A histidine in one of the helices of ClpS, the ATP-dependent Clp protease adapter protein, marked the site for this nanobody, lying near an acidic loop and several hydrophobic side chains. The structures and binding outcomes described here were all predictions, with no experimental affinity measurements behind them.

Target sequence: MPRNTSHEHDHGLMVEASKPEVAPPPRYQVLLLNDDYTPMDFVVTVLEQFFNLNLEQATQIMLHVHTRGRGVCGVYSREVAESKVAQVNEFSRMNQHPLLCTMEQA

Starting nanobody: QVQLVESGGGLVQPGGSLRLSCAASGFTFSSYAMTWVRQAPGKGPEWIATILKSGLTGYDDSTKGRFTISRDNAKNTLYLQMTSLKPEDTALYYCAKLDFEKSFNFEEAIDYRGPGTQVTVSS

Computed backbone of the complex, before any changes:
């Protein structure tokens, strides 16, 4: 494959058009919030099932939830984060736990 | 009577290592989660690490990778191996017995704590 060795700009300066920079889409972190009633093993189950975490990773986040009041489960696009929040809250209520999942811009 | 007694603290240079021990008595050690917490002057308590009765662990982000919590149920002893110590690690370190039947809130789950051992990281 021949190399192009004659690439040249006659003015010696490429004038960059003043174009608006498109900011990347905002990302959202999904959080579990601590409460006094949801058992630790249920929090681990939620983390494994909805966030594709193994037992060690889920335990780490569960301990953050219980020690810091909240834990980050993952970072997603807005639509994926909204879907995760809805699924986890529905699952928690179906199992009669007050565990709250929420999201905030990362 | 529940008793927790920490040892192994002291003065150490930055980058150094210490191993803290917590001798436990008066309860079935293997049946409870155990935790390390530190407190520097003028600051609130800071969670370091927890080890569950299963042996599963969790760490605060500031110490993850530098500190290792472990337990020896035959000796009723909890350990904290600390490496790559920094001046900001200077604090009173204490162990605590957790009872999650008491509360799933961490501070309320602390059932008993020891008097602590001082760690000072200074040149």
């Amino acid at each position: 494959m021949p190399r192009n060795t004659s690439h040249e700009h006659d003015h010696g300066l490429m004038v960059e058009a003043s174009k608006p920079e498109v900011a990347p889409p905002p990302r959202y972190q999904v959080l579990l919030l601590n409460d006094d009633y949801t058992p630790m093993d249920f929090v681990v189950t939620v983390l494994e099932q909805f966030f594709n975490l193994n037992l060690e990773q889920a335990t780490q986040i569960m301990l953050h939830v219980h020690t810091r009041g909240r834990g980050v489960c993952g970072v997603y696009s807005r639509e994926v984060a909204e879907s995760k929040v809805a699924q986890v809250n529905e699952f928690s209520r179906m199992n009669q736990h007050p565990l709250l999942c929420t999201m905030e811009q990362a | 009577q529940v008793q927790l007694v920490e040892s192994g603290g002291g003065l150490v240079q930055p980058g150094g290592s210490l191993r803290l021990s917590c001798a436990a008595s008066g309860f079935t050690f293997s049946s409870y989660a155990m935790t390390w917490v530190r407190q520097a002057p003028g600051k609130g308590p800071e969670w370091i690490a927890t080890i569950l009765k299963s042996g599963l662990t969790g760490y605060d982000d500031s110490t993850k990778g530098r500190f290792t919590i472990s337990r020896d149920n035959a000796k009723n002893t909890l350990y904290l191996q600390m490496t790559s110590l920094k001046p900001e690690d200077t604090a009173l370190y204490y162990c605590a017995k957790l009872d999650f039947e008491k509360s799933f809130n961490f501070e309320e789950a602390i059932d008993y704590r020891g008097p602590g051992t001082q760690v000072t990281v200074s040149s």

Numbering ran sequentially along each chain, without an antibody scheme. The histidine was target H66, contacted by F104 and F106 of the binder's CDR3. Binder CDR2 and framework residues lay along the target's helical stretch from L55 to R68. This design served as the current lead until a variant bettered it.

## Variant 1: T57S/F106L

Binder T57 grazed target T59, Q60 and L63, while binder F106 rested against target H66 and T67. With T57S/F106L, the modelled interface deteriorated. Both new residues kept those contacts, and L106 added a main-chain hydrogen bond with target H66. Leucine may have covered that surface less well than a ring, although neither substitution was tested alone.

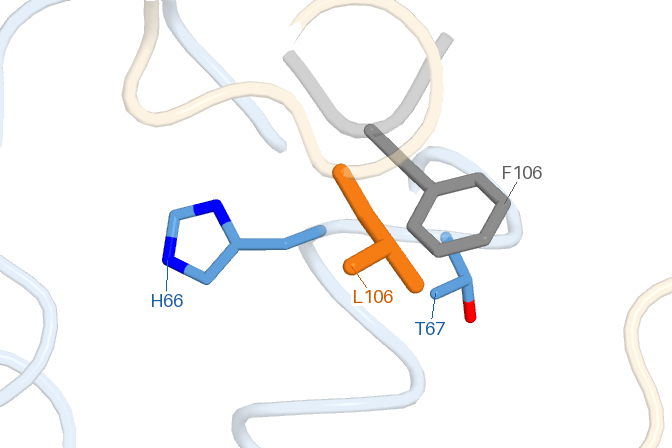
F106L beside target H66 and T67, with the old side chain gray, the new one orange and target residues blue. Throughout, dashed lines are the polar contacts of just the one model drawn; the description keeps to bonds found in a majority of the models.

## Variant 2: T50D/Y59H

In CDR2, T50 lay against target L63, and Y59 made backbone hydrogen bonds to target Q60 and H64. The modelled interface deteriorated sharply under T50D/Y59H, and no reliable pose emerged. Placing a carboxylate against leucine was plausibly costly, but losing the tyrosine could also have contributed.

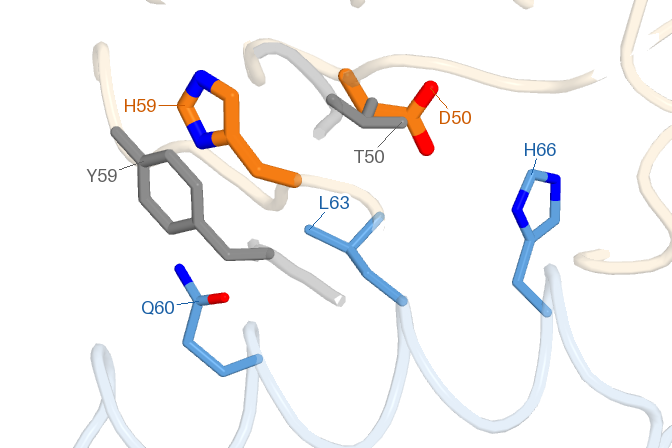
T50D/Y59H with target Q60, L63 and H66.

## Variant 3: N105T

N105T replaced a CDR3 asparagine that only brushed target N34, D36 and H66. The modelled interface deteriorated, even though T105 formed a hydrogen bond to target D36. The contacts did not explain this; perhaps a beta-branched residue suited the loop less well.

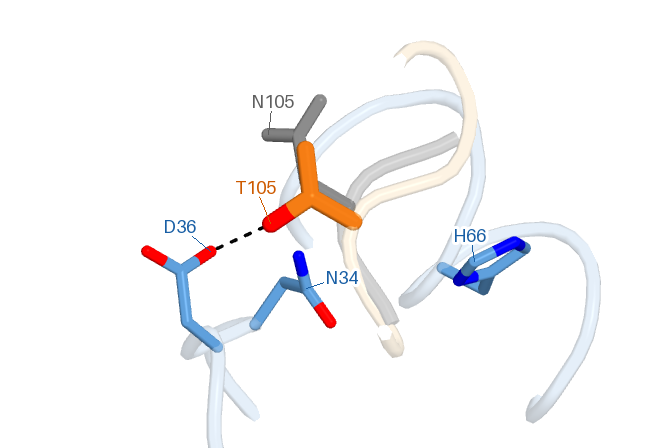
N105T near target N34, D36 and H66.

## Variant 4: L52N

Binder L52, in CDR2, had only marginal contact with target T59, M62 and L63. After L52N, the modelled interface deteriorated greatly. The nanobody could not be placed with confidence, suggesting that leucine supported CDR2 or sheltered this largely nonpolar patch in a way an amide could not.

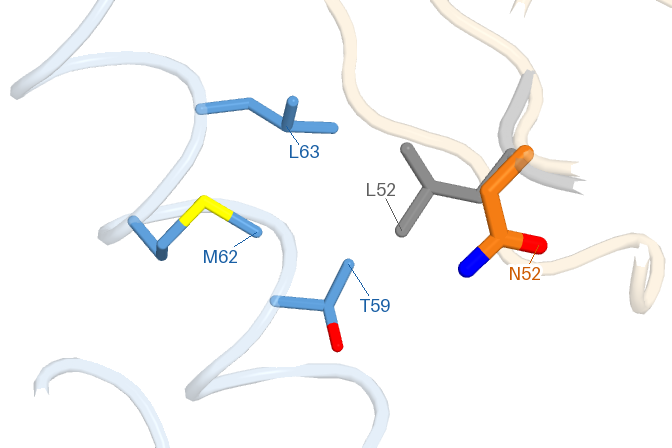
L52N overlaid on the earlier pose, with target T59, M62 and L63.

## Variant 5: L56N/E108K

L56N/E108K changed a CDR2 leucine lying against target L55 and T59, and a CDR3 glutamate near the similarly charged target D36. The modelled interface deteriorated. N56 kept only the contact with target T59, and K108 found no stable partner. Lost hydrophobic packing may have outweighed any relief from repulsion.

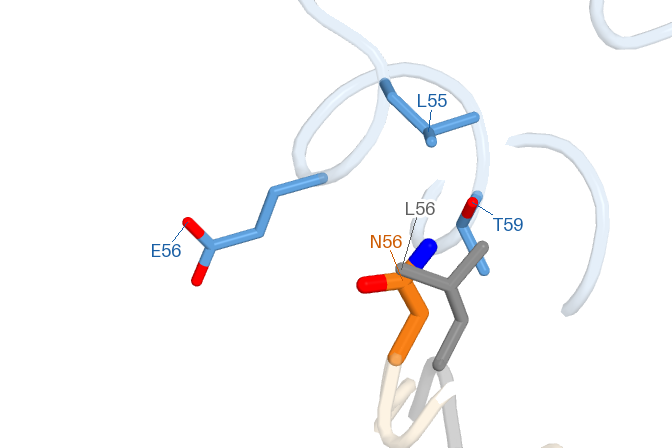
L56N with target L55, E56 and T59.

## Variant 6: N105L/A109S

In CDR3, N105 skimmed target N34, D36 and H66, and A109 had no lasting target contact. With N105L/A109S the modelled interface improved, and this variant became the current lead.

L105 settled against target D36, S109 hydrogen-bonded to target H66, and binder F104 gained a backbone hydrogen bond to target N34. The added packing, the new hydroxyl or both may have steadied the loop.

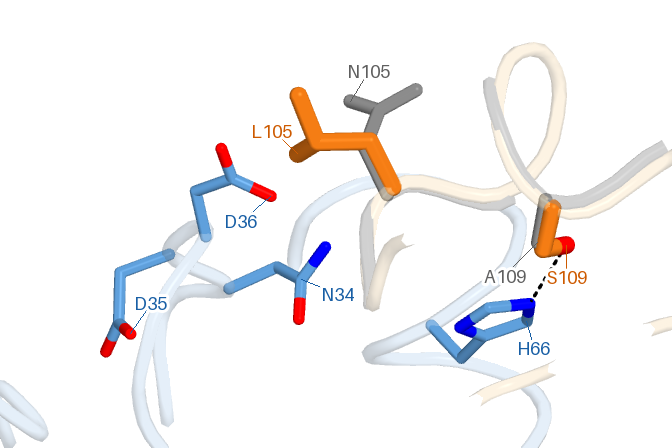
N105L/A109S with target N34, D35, D36 and H66.

## Variant 7: L52A

L52A shortened the CDR2 leucine at the fringe of target T59, M62 and L63. The modelled interface deteriorated severely, leaving no trustworthy pose. Since alanine and asparagine had both fared badly, the position probably needed nonpolar bulk, despite its sparse contacts.

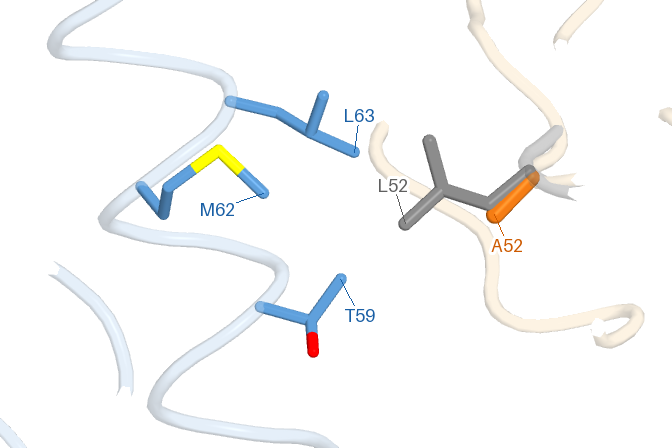
L52A overlaid on the earlier pose, with target T59, M62 and L63.

## Variant 8: S103L

Binder S103, in CDR3, hydrogen-bonded to target D36. S103L improved the modelled interface and was carried forward in the current lead.

L103 nestled among target N34, D35, T38, V43, M62, V65 and H66, with backbone hydrogen bonds to T38 and H66. Its neighbors changed partners too. Binder E101 took over packing against target M40 from binder F100 and bonded to the M40 main chain, while F100 also left target H66. Binder F104 left target Y37 and gained a main-chain bond with target D35. Leucine apparently filled a hydrophobic pocket, positioning the loop's backbone along its polar rim.

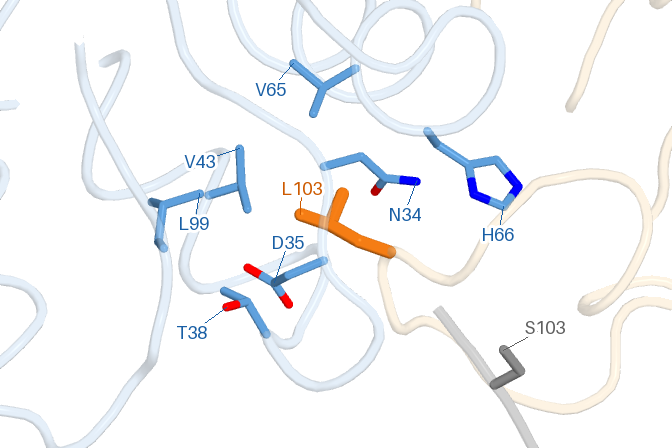
S103L with target N34, D35, T38, V43, V65, H66 and L99, the old binder overlaid on the new pose.

## Variant 9: F106T

F106T removed the CDR3 ring resting on target H66 and T67. The modelled interface deteriorated markedly. T106 made hydrogen bonds with target D35, D36 and H66, but binder L103 lost packing against D35 and H66, and binder F104 lost its bond to target N34. The new polar contacts seemingly came at the cost of the loop's fit.

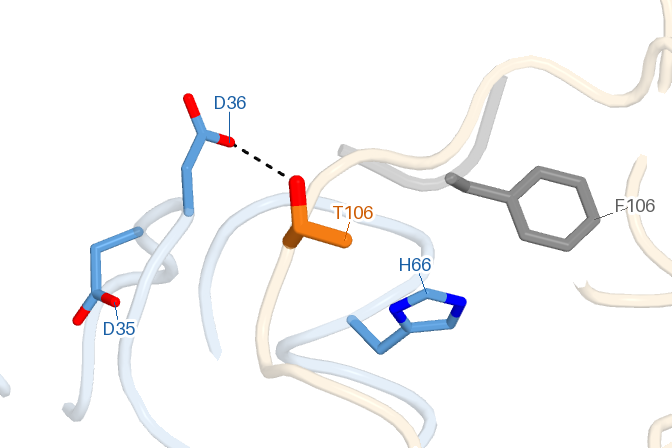
F106T with target D35, D36 and H66, the old binder overlaid on the new pose.

## Variant 10: T57Q/G58M

Binder T57 and G58 both lightly touched target Q60 and L63, and T57 also reached target T59. T57Q/G58M caused a large deterioration in the modelled interface, with no dependable pose. The longer side chains may have crowded the helix, or CDR2 may have needed glycine's flexibility.

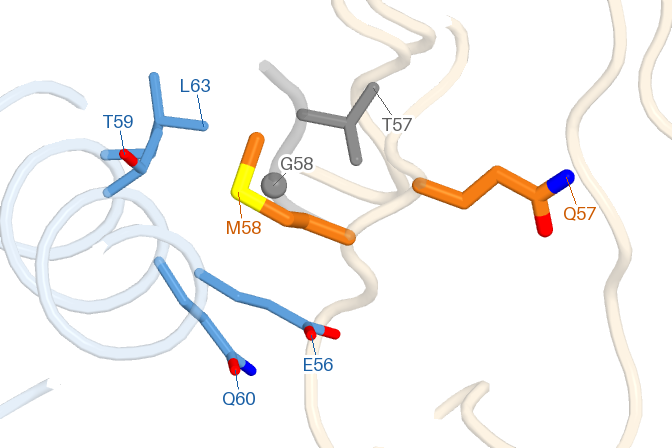
T57Q/G58M with target E56, T59, Q60 and L63.

## Variant 11: E101V/F106Q

Binder E101 held target M40 through packing and a main-chain hydrogen bond, while binder F106 covered target H66 and T67. Under E101V/F106Q the modelled interface deteriorated steeply, and the pose became uncertain. Loss of the ring was a plausible cause, given the earlier substitutions at 106, though valine's share remained unknown.

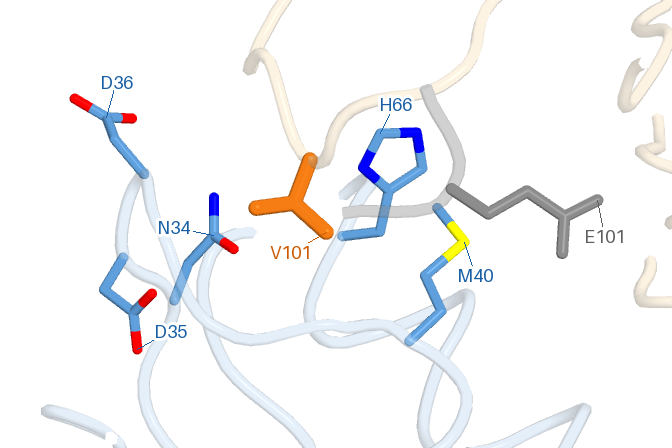
E101V overlaid on the earlier pose, with target N34, D35, D36, M40 and H66.

## Variant 12: L103R

L103R replaced the binder leucine seated among target V43, M62, V65 and their polar neighbors. The modelled interface deteriorated. R103 traded the pocket contacts for a salt bridge with target D36, and binder E101 and F104 lost their main-chain bonds with target M40 and D35. Charge pairing and gains elsewhere apparently could not repay the lost hydrophobic burial.

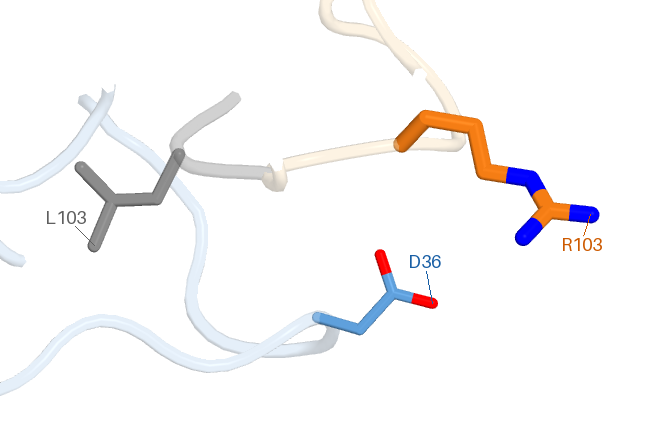
L103R with target D36, the old binder overlaid on the new pose.

## Variant 13: L103R/F104T

L103R/F104T changed both the pocket leucine and binder F104, which leaned on target D36 and made backbone bonds with target N34, D35 and H66. Here the modelled interface deteriorated greatly. R103 merely grazed H66, T104 kept only the D36 and H66 contacts, and binder E101 released target M40. Vacating the pocket probably hurt again, and comparison with L103R alone suggested that threonine added to the damage.

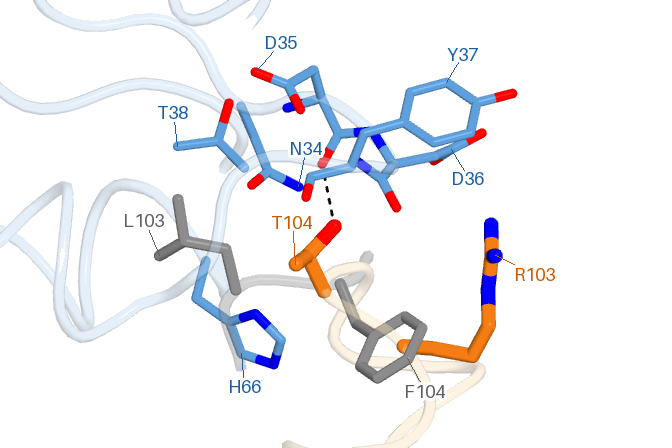
L103R/F104T with target N34, D35, D36, Y37, T38 and H66, the old binder overlaid on the new pose.

## Variant 14: E101D

E101D shortened the binder side chain lying against target M40 while preserving its charge. The modelled interface deteriorated. D101 retained the main-chain bond but lost the packing, and binder L103 lost its contact with target D35 and its bond to target H66. Glutamate's extra methylene probably supplied the reach to meet methionine.

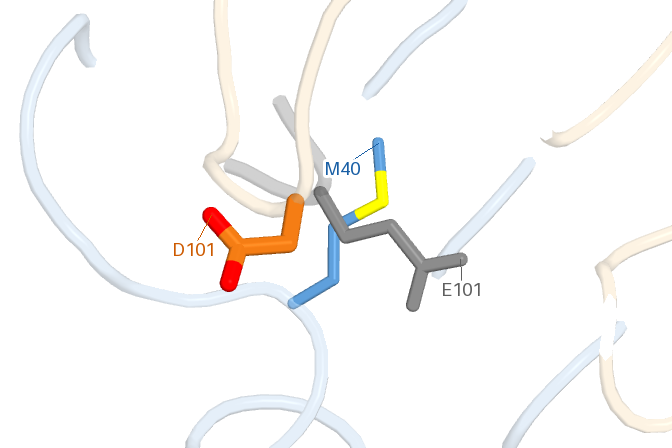
E101D beside target M40.

## Variant 15: L52Y/L105V

In the current lead, binder L52 brushed target M40, T59, M62 and L63, and binder L105 now only skimmed target N34, D36 and H66. The modelled interface deteriorated heavily with L52Y/L105V, and no credible pose remained. Tyrosine may have been too large, or beta-branched valine may have strained the loop; their effects could not be separated.

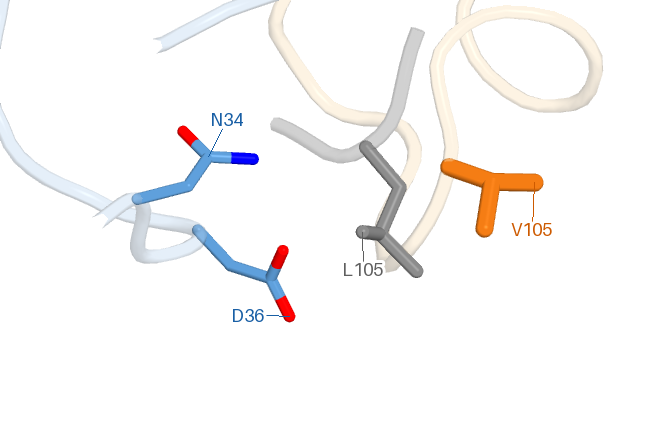
L105V overlaid on the earlier pose, with target N34 and D36.

## Variant 16: K102Y/F106N

Binder K102 loosely bordered target Y37 through M40 and H66, while binder F106 lay on target H66 and T67. K102Y/F106N made the modelled interface deteriorate sharply. Y102 formed a backbone bond to H66, but N106 had no stable contact, and binder L103 lost packing against target D35, M62 and H66. This again suggested, without isolating it, that a ring at 106 helped seat the leucine.

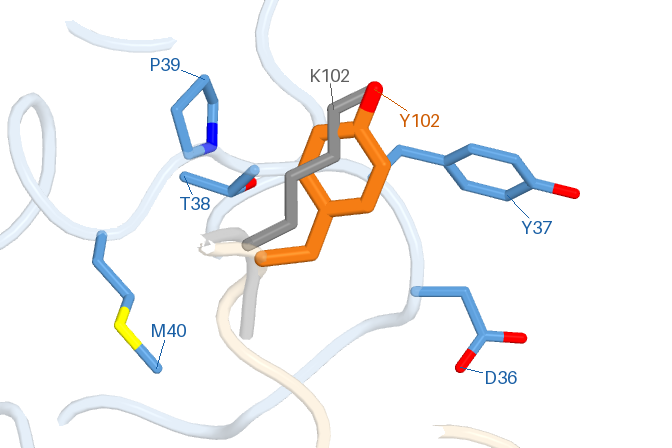
K102Y with target D36, Y37, T38, P39 and M40.

## Variant 17: K102I/L103Y

K102I/L103Y replaced that loosely engaged lysine together with the binder's pocket leucine. A large deterioration in the modelled interface followed. I102 made only glancing contacts. Y103 still reached target V43, M62 and V65, but the loop lost its main-chain bonds with target D35, T38 and M40. The larger ring may have entered the pocket only by displacing the surrounding backbone, though I102 could have contributed.

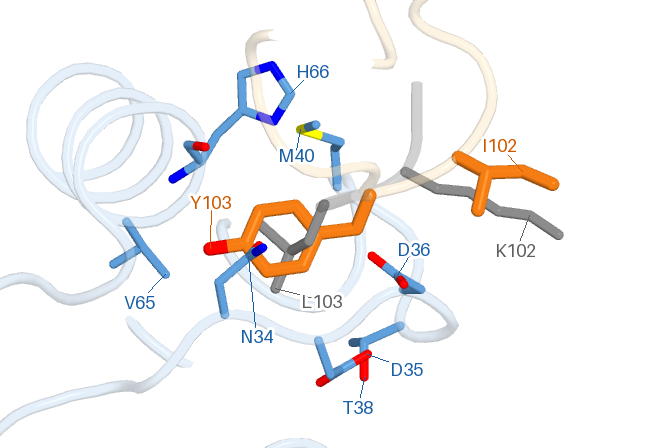
K102I/L103Y with target N34, D35, D36, T38, M40, V65 and H66.

## Variant 18: F104G/F106W

Binder F104 rested on target D36 and made backbone bonds with target N34, D35 and H66; binder F106 covered target H66 and T67. With F104G/F106W, the modelled interface improved, making this variant the current lead.

G104 preserved those bonds without a side chain, and W106 kept the aromatic packing. Binder K102 gained a hydrogen bond to the backbone of target D36, and binder E108 no longer sat near that aspartate, although binder L103 lost its bond to target H66. Glycine's freedom, tryptophan's broader ring or both may have eased the fit.

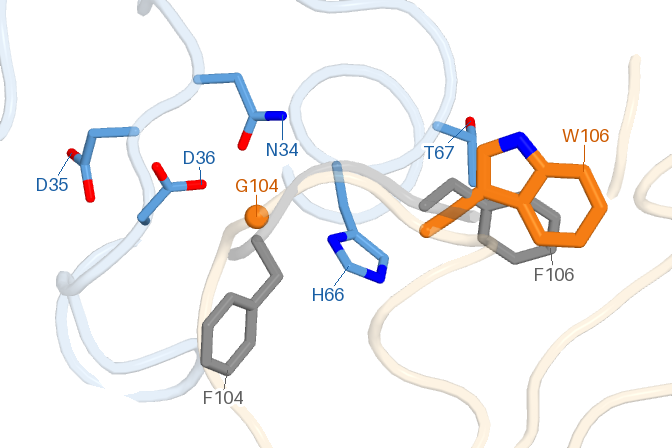
F104G/F106W with target N34, D35, D36, H66 and T67.

## What the predictions favored

The best design overall carried S103L/F104G/N105L/F106W/A109S. Its modelled interface was greatly improved over the start and was predicted with confidence.

Final nanobody: QVQLVESGGGLVQPGGSLRLSCAASGFTFSSYAMTWVRQAPGKGPEWIATILKSGLTGYDDSTKGRFTISRDNAKNTLYLQMTSLKPEDTALYYCAKLDFEKLGLWEESIDYRGPGTQVTVSS

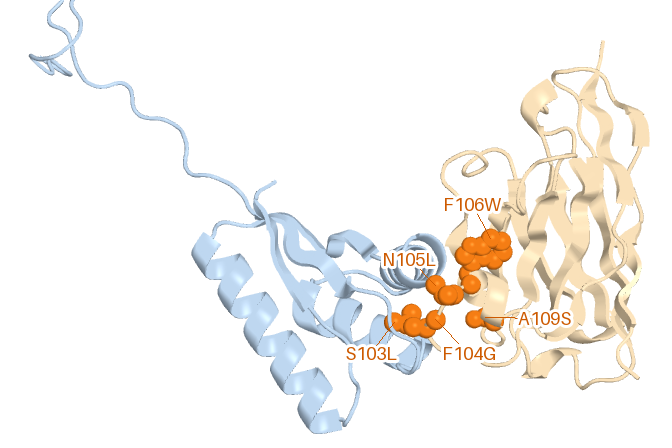
The final complex, with the target pale blue, the binder pale orange and side chains differing from the start as orange spheres.

The predictions favored a CDR3 anchored by leucine at 103, in the pocket lined by target V43, M62 and V65, with an aromatic residue at 106 over target H66 and T67. Main-chain bonds from binder 101, 103 and 104 engaged target M40, T38 and D35, respectively. Glutamate suited 101 better than aspartate, while G104, L105, W106 and S109 were each supported only as part of a pair.

Along the target helix, the favored designs kept binder W47, T50 and L56 for packing, Y59 for backbone bonds and leucine at 52. In the final model, acidic binder D60 and D61 paired with target R68.

The predictions disfavored arginine at 103 and small or polar residues at 52. Paired substitutions also cautioned against tyrosine at 103 and added charge or bulk in CDR2. Every variant lacking a ring at 106 fared worse, even when it gained hydrogen bonds.